Mutating an antibody Fv against an XRE family regulator

Target, an XRE family transcriptional regulator from Flavobacteriaceae (possibly a single domain): MQRICIYSKDICWITGKSERYARDILRDIRLLHKKKKHQLITIAEACDYLGLPYDQVCELLNRRT

Starting antibody Fv: VH: QVQLQQPGAELVKPGASVKLSCKASGYPISELIFNWVKQRPGQGLEWIGNINTDDGSTNYNEKFKRKATLTVDTSSSTAYMQLSSLTSDDSAVYYCVRSVKYSGILPYWGQGTLVTVSA VL: DIVMTQAAPSVSVTPGESVSISCRSSKSISSSNYSSSVYWFLQRPGQSPQLLIYRISRRASGVPDRFSGSGSGTAFTLRISRVEAEDVGVYYCLQSSPSSGTFGAGTKLELK

The site is largely helical. It includes the charged target residues R20, D24, R27, D28 and R30, the nonpolar side chains of Y21, I25, L31 and L32, a loop from K34 to K37, and the stretch from D48 to G51. Antibody residues are labelled VH or VL and numbered sequentially along each chain. All structures and binding outcomes here come from computation, not experiment. Each design is compared with the parent sequence, meaning the best one so far.

1. With VH S99L in CDR-H3 and VL R55F in CDR-L2, the antibody is predicted to bind much more weakly. In the parent, VH S99 only grazes target L31, and VL R55 lies just within reach of target D48 and Y49. The mutant has no reliable pose, so we cannot say which mutation is responsible.

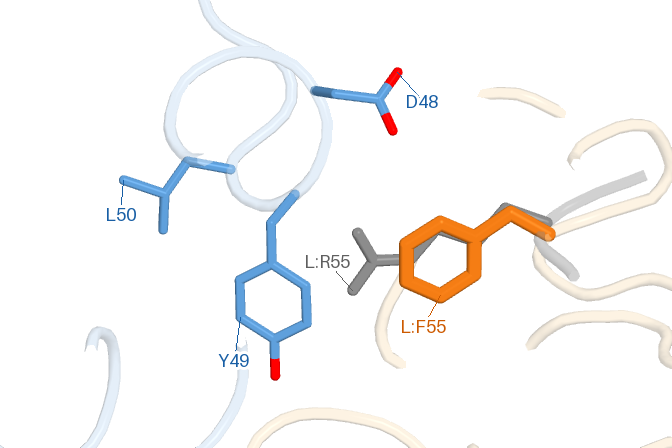
VL R55F beside target D48, Y49 and L50, with the old side chain gray, the new one orange and target residues blue. These views use one predicted model apiece and draw its polar contacts as dashes; the text follows the consensus of the predictions, so the two can differ.

2. Combining VH Y102A with VL R55E makes predicted affinity far lower. VH Y102, in CDR-H3, packs against target Y21, D24 and I25, and hydrogen bonds to D24. Alanine removes that ring, while VL E55 would bring negative charge near target D48. Either could hurt, but the mutant cannot be placed with confidence.

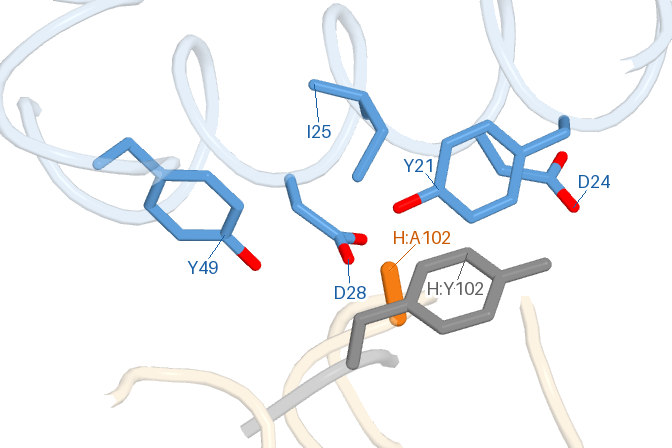
VH Y102A with target Y21, D24, I25, D28 and Y49.

3. VH Y102F is predicted to strengthen binding. Phenylalanine keeps the packing on target Y21, D24 and I25 and the backbone hydrogen bond to D28, giving up the hydrogen bond to D24. This partly nonpolar patch seems to suit a plain ring, perhaps because a hydroxyl costs more to strip of water than its bond repays. The design becomes the parent sequence.

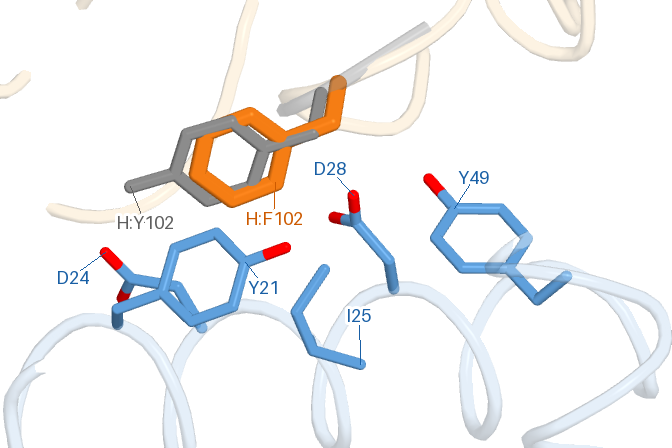
VH Y102F with target Y21, D24, I25, D28 and Y49.

4. When VL Y54F is paired with VL S61I, the modelled interaction gets much weaker. The framework residue VL Y54 rests on target L32, and VL S61, in CDR-L2, on target K34. Both mutations remove a hydroxyl, but without a dependable pose their effects cannot be separated.

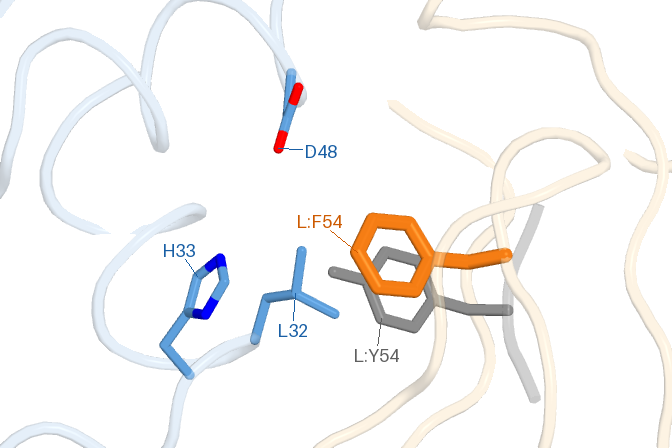
VL Y54F near target L32, H33 and D48.

5. The VH Y27Q design is predicted to bind worse. In this parent, the CDR-H1 tyrosine only brushes target K35. Glutamine makes no lasting target contact, although VH P107 now packs on target L31. These small changes hardly explain the loss; the ring may also support its own loop.

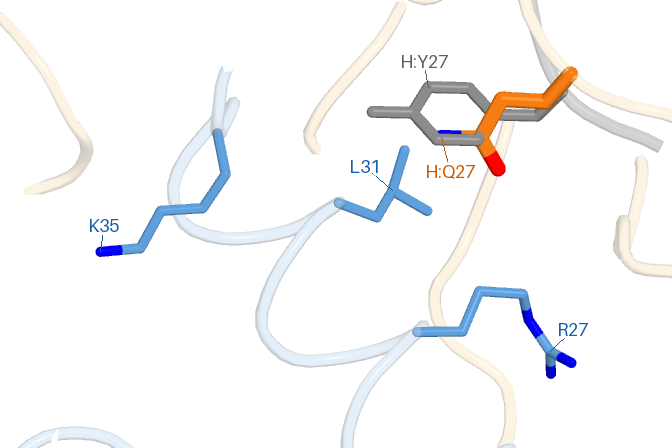
VH Y27Q with target R27, L31 and K35.

6. VH V100S, in CDR-H3, is predicted to weaken binding greatly. Both valine and serine pack on target D28, so the contacts alone do not account for it. A plausible reading is that the branched, nonpolar valine fills the space beside the helix better than a small polar residue does.

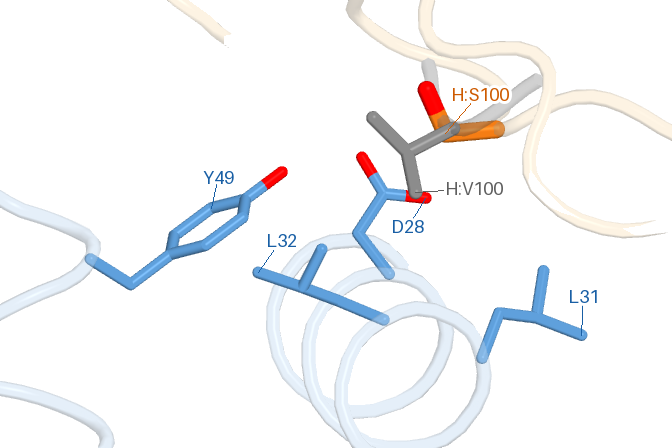
VH V100S with target D28, L31, L32 and Y49.

7. For VL Y54F alone, predicted affinity is much lower. The ring still packs on target L32, while VL Y34 moves its contact from target G51 to L50. Tyrosine's hydroxyl bonds to target D48 in the starting model, so its removal may matter, although that bond is not evident in the current parent. Compare design 3: the same substitution can have opposite effects at different positions.

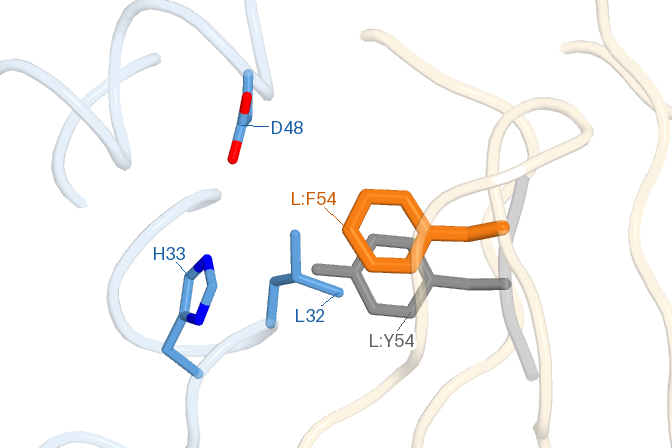
VL Y54F with target L32, H33 and D48.

8. With VH V100S and VH P107L together, the antibody is predicted to bind more weakly. The pose shifts: VH L107 packs on target L31 and L32, where proline only skimmed L31 and K34, and VH S100 and S103 hydrogen bond to target D28. However, VH D54 loses its salt bridge to target R20, and VH K101 stops packing on target D24. The loss is smaller than in design 6, suggesting that leucine partly compensates.

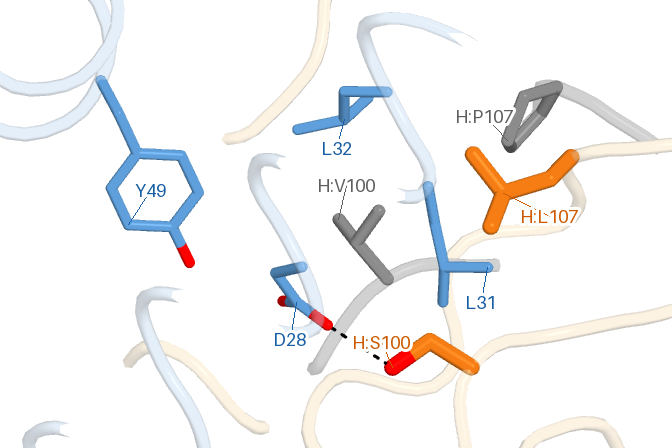
VH V100S and P107L with target D28, L31, L32 and Y49.

9. The modelled interaction gets stronger with VL Y34V and VL Y54W. In CDR-L1, valine trades tyrosine's packing on target G51 for glancing contact with Y49, L50 and G51. VL W54 keeps the contact with target L32 and also packs on D48. The broader ring may bridge these residues better, but neither mutation is tested alone, so the credit belongs to the pair. Both join VH Y102F in the new parent sequence.

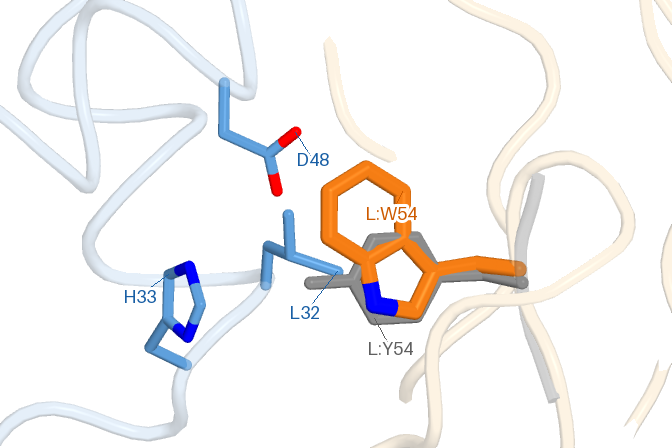
VL Y54W with target L32, H33 and D48.

10. VH D54E with VL S61D leaves predicted affinity about the same. In CDR-H2, glutamate keeps the salt bridge to target R20 and no longer sits close to the like-charged D24. VL D61 exchanges serine's packing on target K34 for packing and a hydrogen bond with H33, while VH V100 loses contact with target L31. Gains and losses may cancel, and the parent is retained.

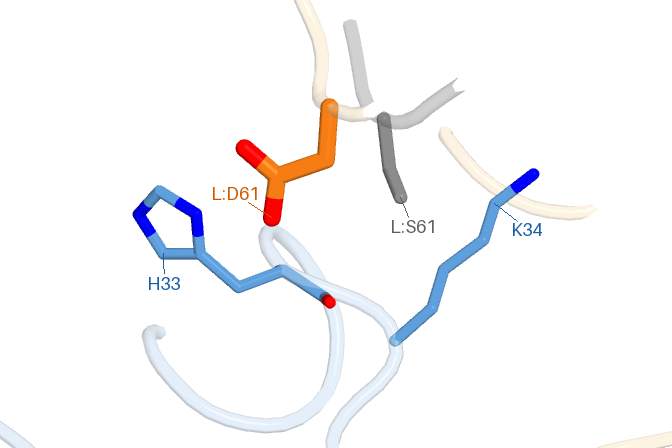
VL S61D with target H33 and K34.

11. The CDR-H3 mutant VH S103W is predicted to bind far worse. Serine scarcely reaches target Y49, whereas tryptophan packs against it, but VH E31 stops packing on target R27. The bulky ring may disturb how the rest of the antibody sits. An added aromatic contact need not improve the whole interface.

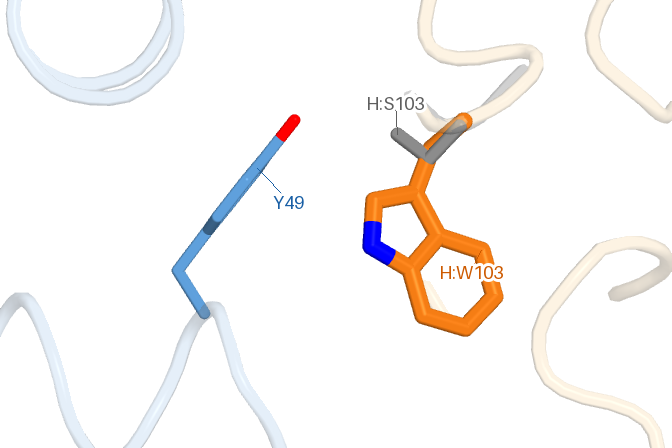
VH S103W next to target Y49.

12. VH S99A makes essentially no difference to predicted binding. Alanine, like serine, makes only marginal contact with target L31. The hydroxyl appears dispensable, but removing it brings no gain, so the parent keeps serine.

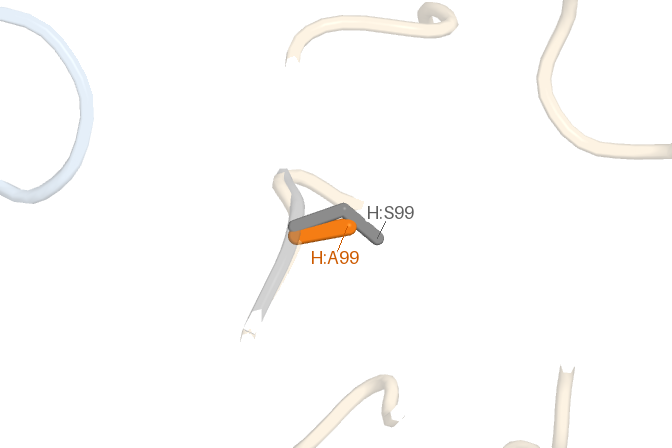
VH S99A, with no target residue near enough to be drawn.

13. Together, VH R98G and VL W54F are predicted to weaken binding sharply. VH R98 is barely in contact with target L31, but glycine could loosen the base of CDR-H3. Phenylalanine shrinks the VL ring that spans target L32 and D48, and it fares poorly in design 7 too. No credible pose emerges to distinguish these explanations.

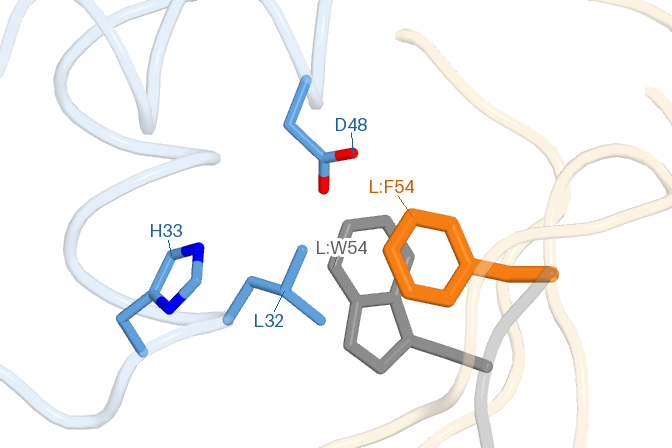
VL W54F near target L32, H33 and D48.

14. With VH V100Y, the modelled interaction gets far weaker. Tyrosine keeps valine's packing on target D28 and L31, and adds packing on L32 and a hydrogen bond to its backbone. Yet VH K101 and F102 lose their backbone hydrogen bonds to target D28, and VH Y27 loses its bond to target R30. The large ring probably pushes the loop out of position. Taken with design 6, this suggests a space that suits valine's size.

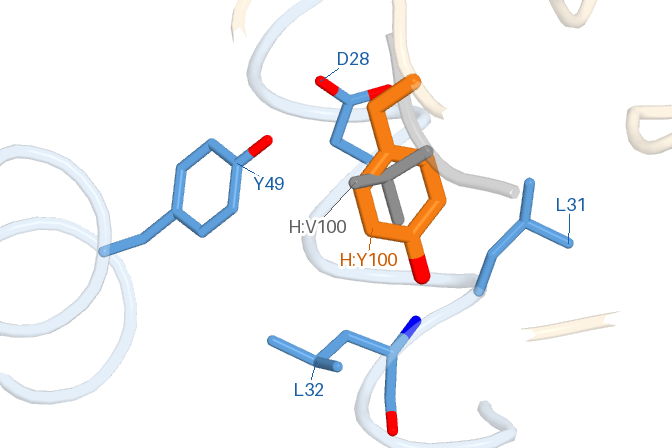
VH V100Y with target D28, L31, L32 and Y49.

15. The design carrying VH K101G and VL W54Y is predicted to bind much worse. VH K101, though near the like-charged target R20, packs on and forms a salt bridge with D24, and its backbone bonds to D28. Glycine removes that side chain and makes CDR-H3 more flexible, while VL Y54 restores the starting ring, now alongside VL V34. The pose is too uncertain to assign the loss to either mutation.

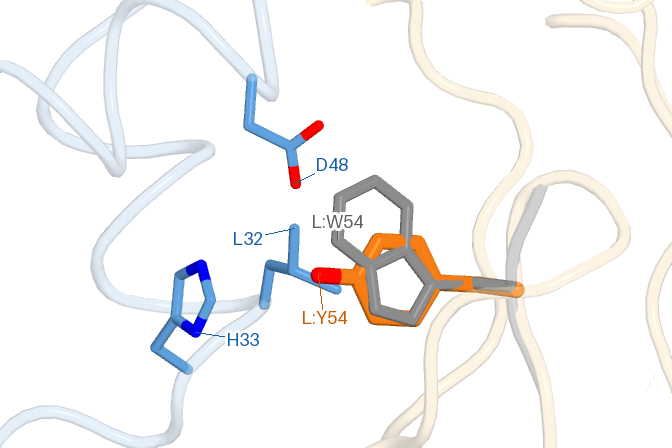
VL W54Y, laid onto the parent's pose, with target L32, H33 and D48.

The best overall is design 9, which carries VH Y102F, VL Y34V and VL Y54W. It has a confidently modelled interface and is predicted to bind far more tightly than the starting antibody.

Its sequence: VH: QVQLQQPGAELVKPGASVKLSCKASGYPISELIFNWVKQRPGQGLEWIGNINTDDGSTNYNEKFKRKATLTVDTSSSTAYMQLSSLTSDDSAVYYCVRSVKFSGILPYWGQGTLVTVSA VL: DIVMTQAAPSVSVTPGESVSISCRSSKSISSSNVSSSVYWFLQRPGQSPQLLIWRISRRASGVPDRFSGSGSGTAFTLRISRVEAEDVGVYYCLQSSPSSGTFGAGTKLELK

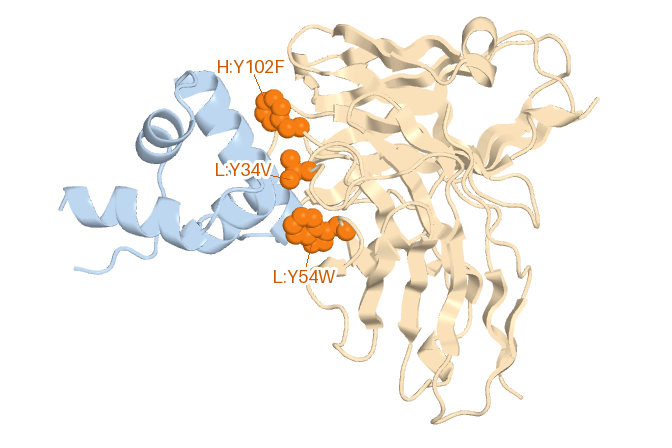
The whole final complex, with the target pale blue, the antibody pale orange and side chains that differ from the start as orange spheres.

For this target, the predictions favor a CDR-H3 fitted closely to the helix. That means a medium-sized nonpolar valine at VH 100 against target D28 and L31, a phenylalanine at VH 102 on target Y21, D24 and I25, and intact backbone hydrogen bonds to target D28. They also favor tryptophan at VL 54 across target L32 and D48, in combination with valine at VL 34.

Around this core, the best model pairs opposite charges: VH D54 with target R20, VH E31 with R27, VH K101 with D24, and VL R58 with D48. VH Y27 lies against target R30, K36 and K37, VH I105 and Y108 cover target L32 and L31, and VL R55 bonds to the backbone of target D48 and Y49. Most of these roles are read from the model without a separate test.

The predictions tolerate alanine at VH 99, and VH E54 together with VL D61. They argue against serine or tyrosine at VH 100, tryptophan at VH 103, glutamine at VH 27 and phenylalanine at VL 54, and against new contacts that come at the cost of established ones.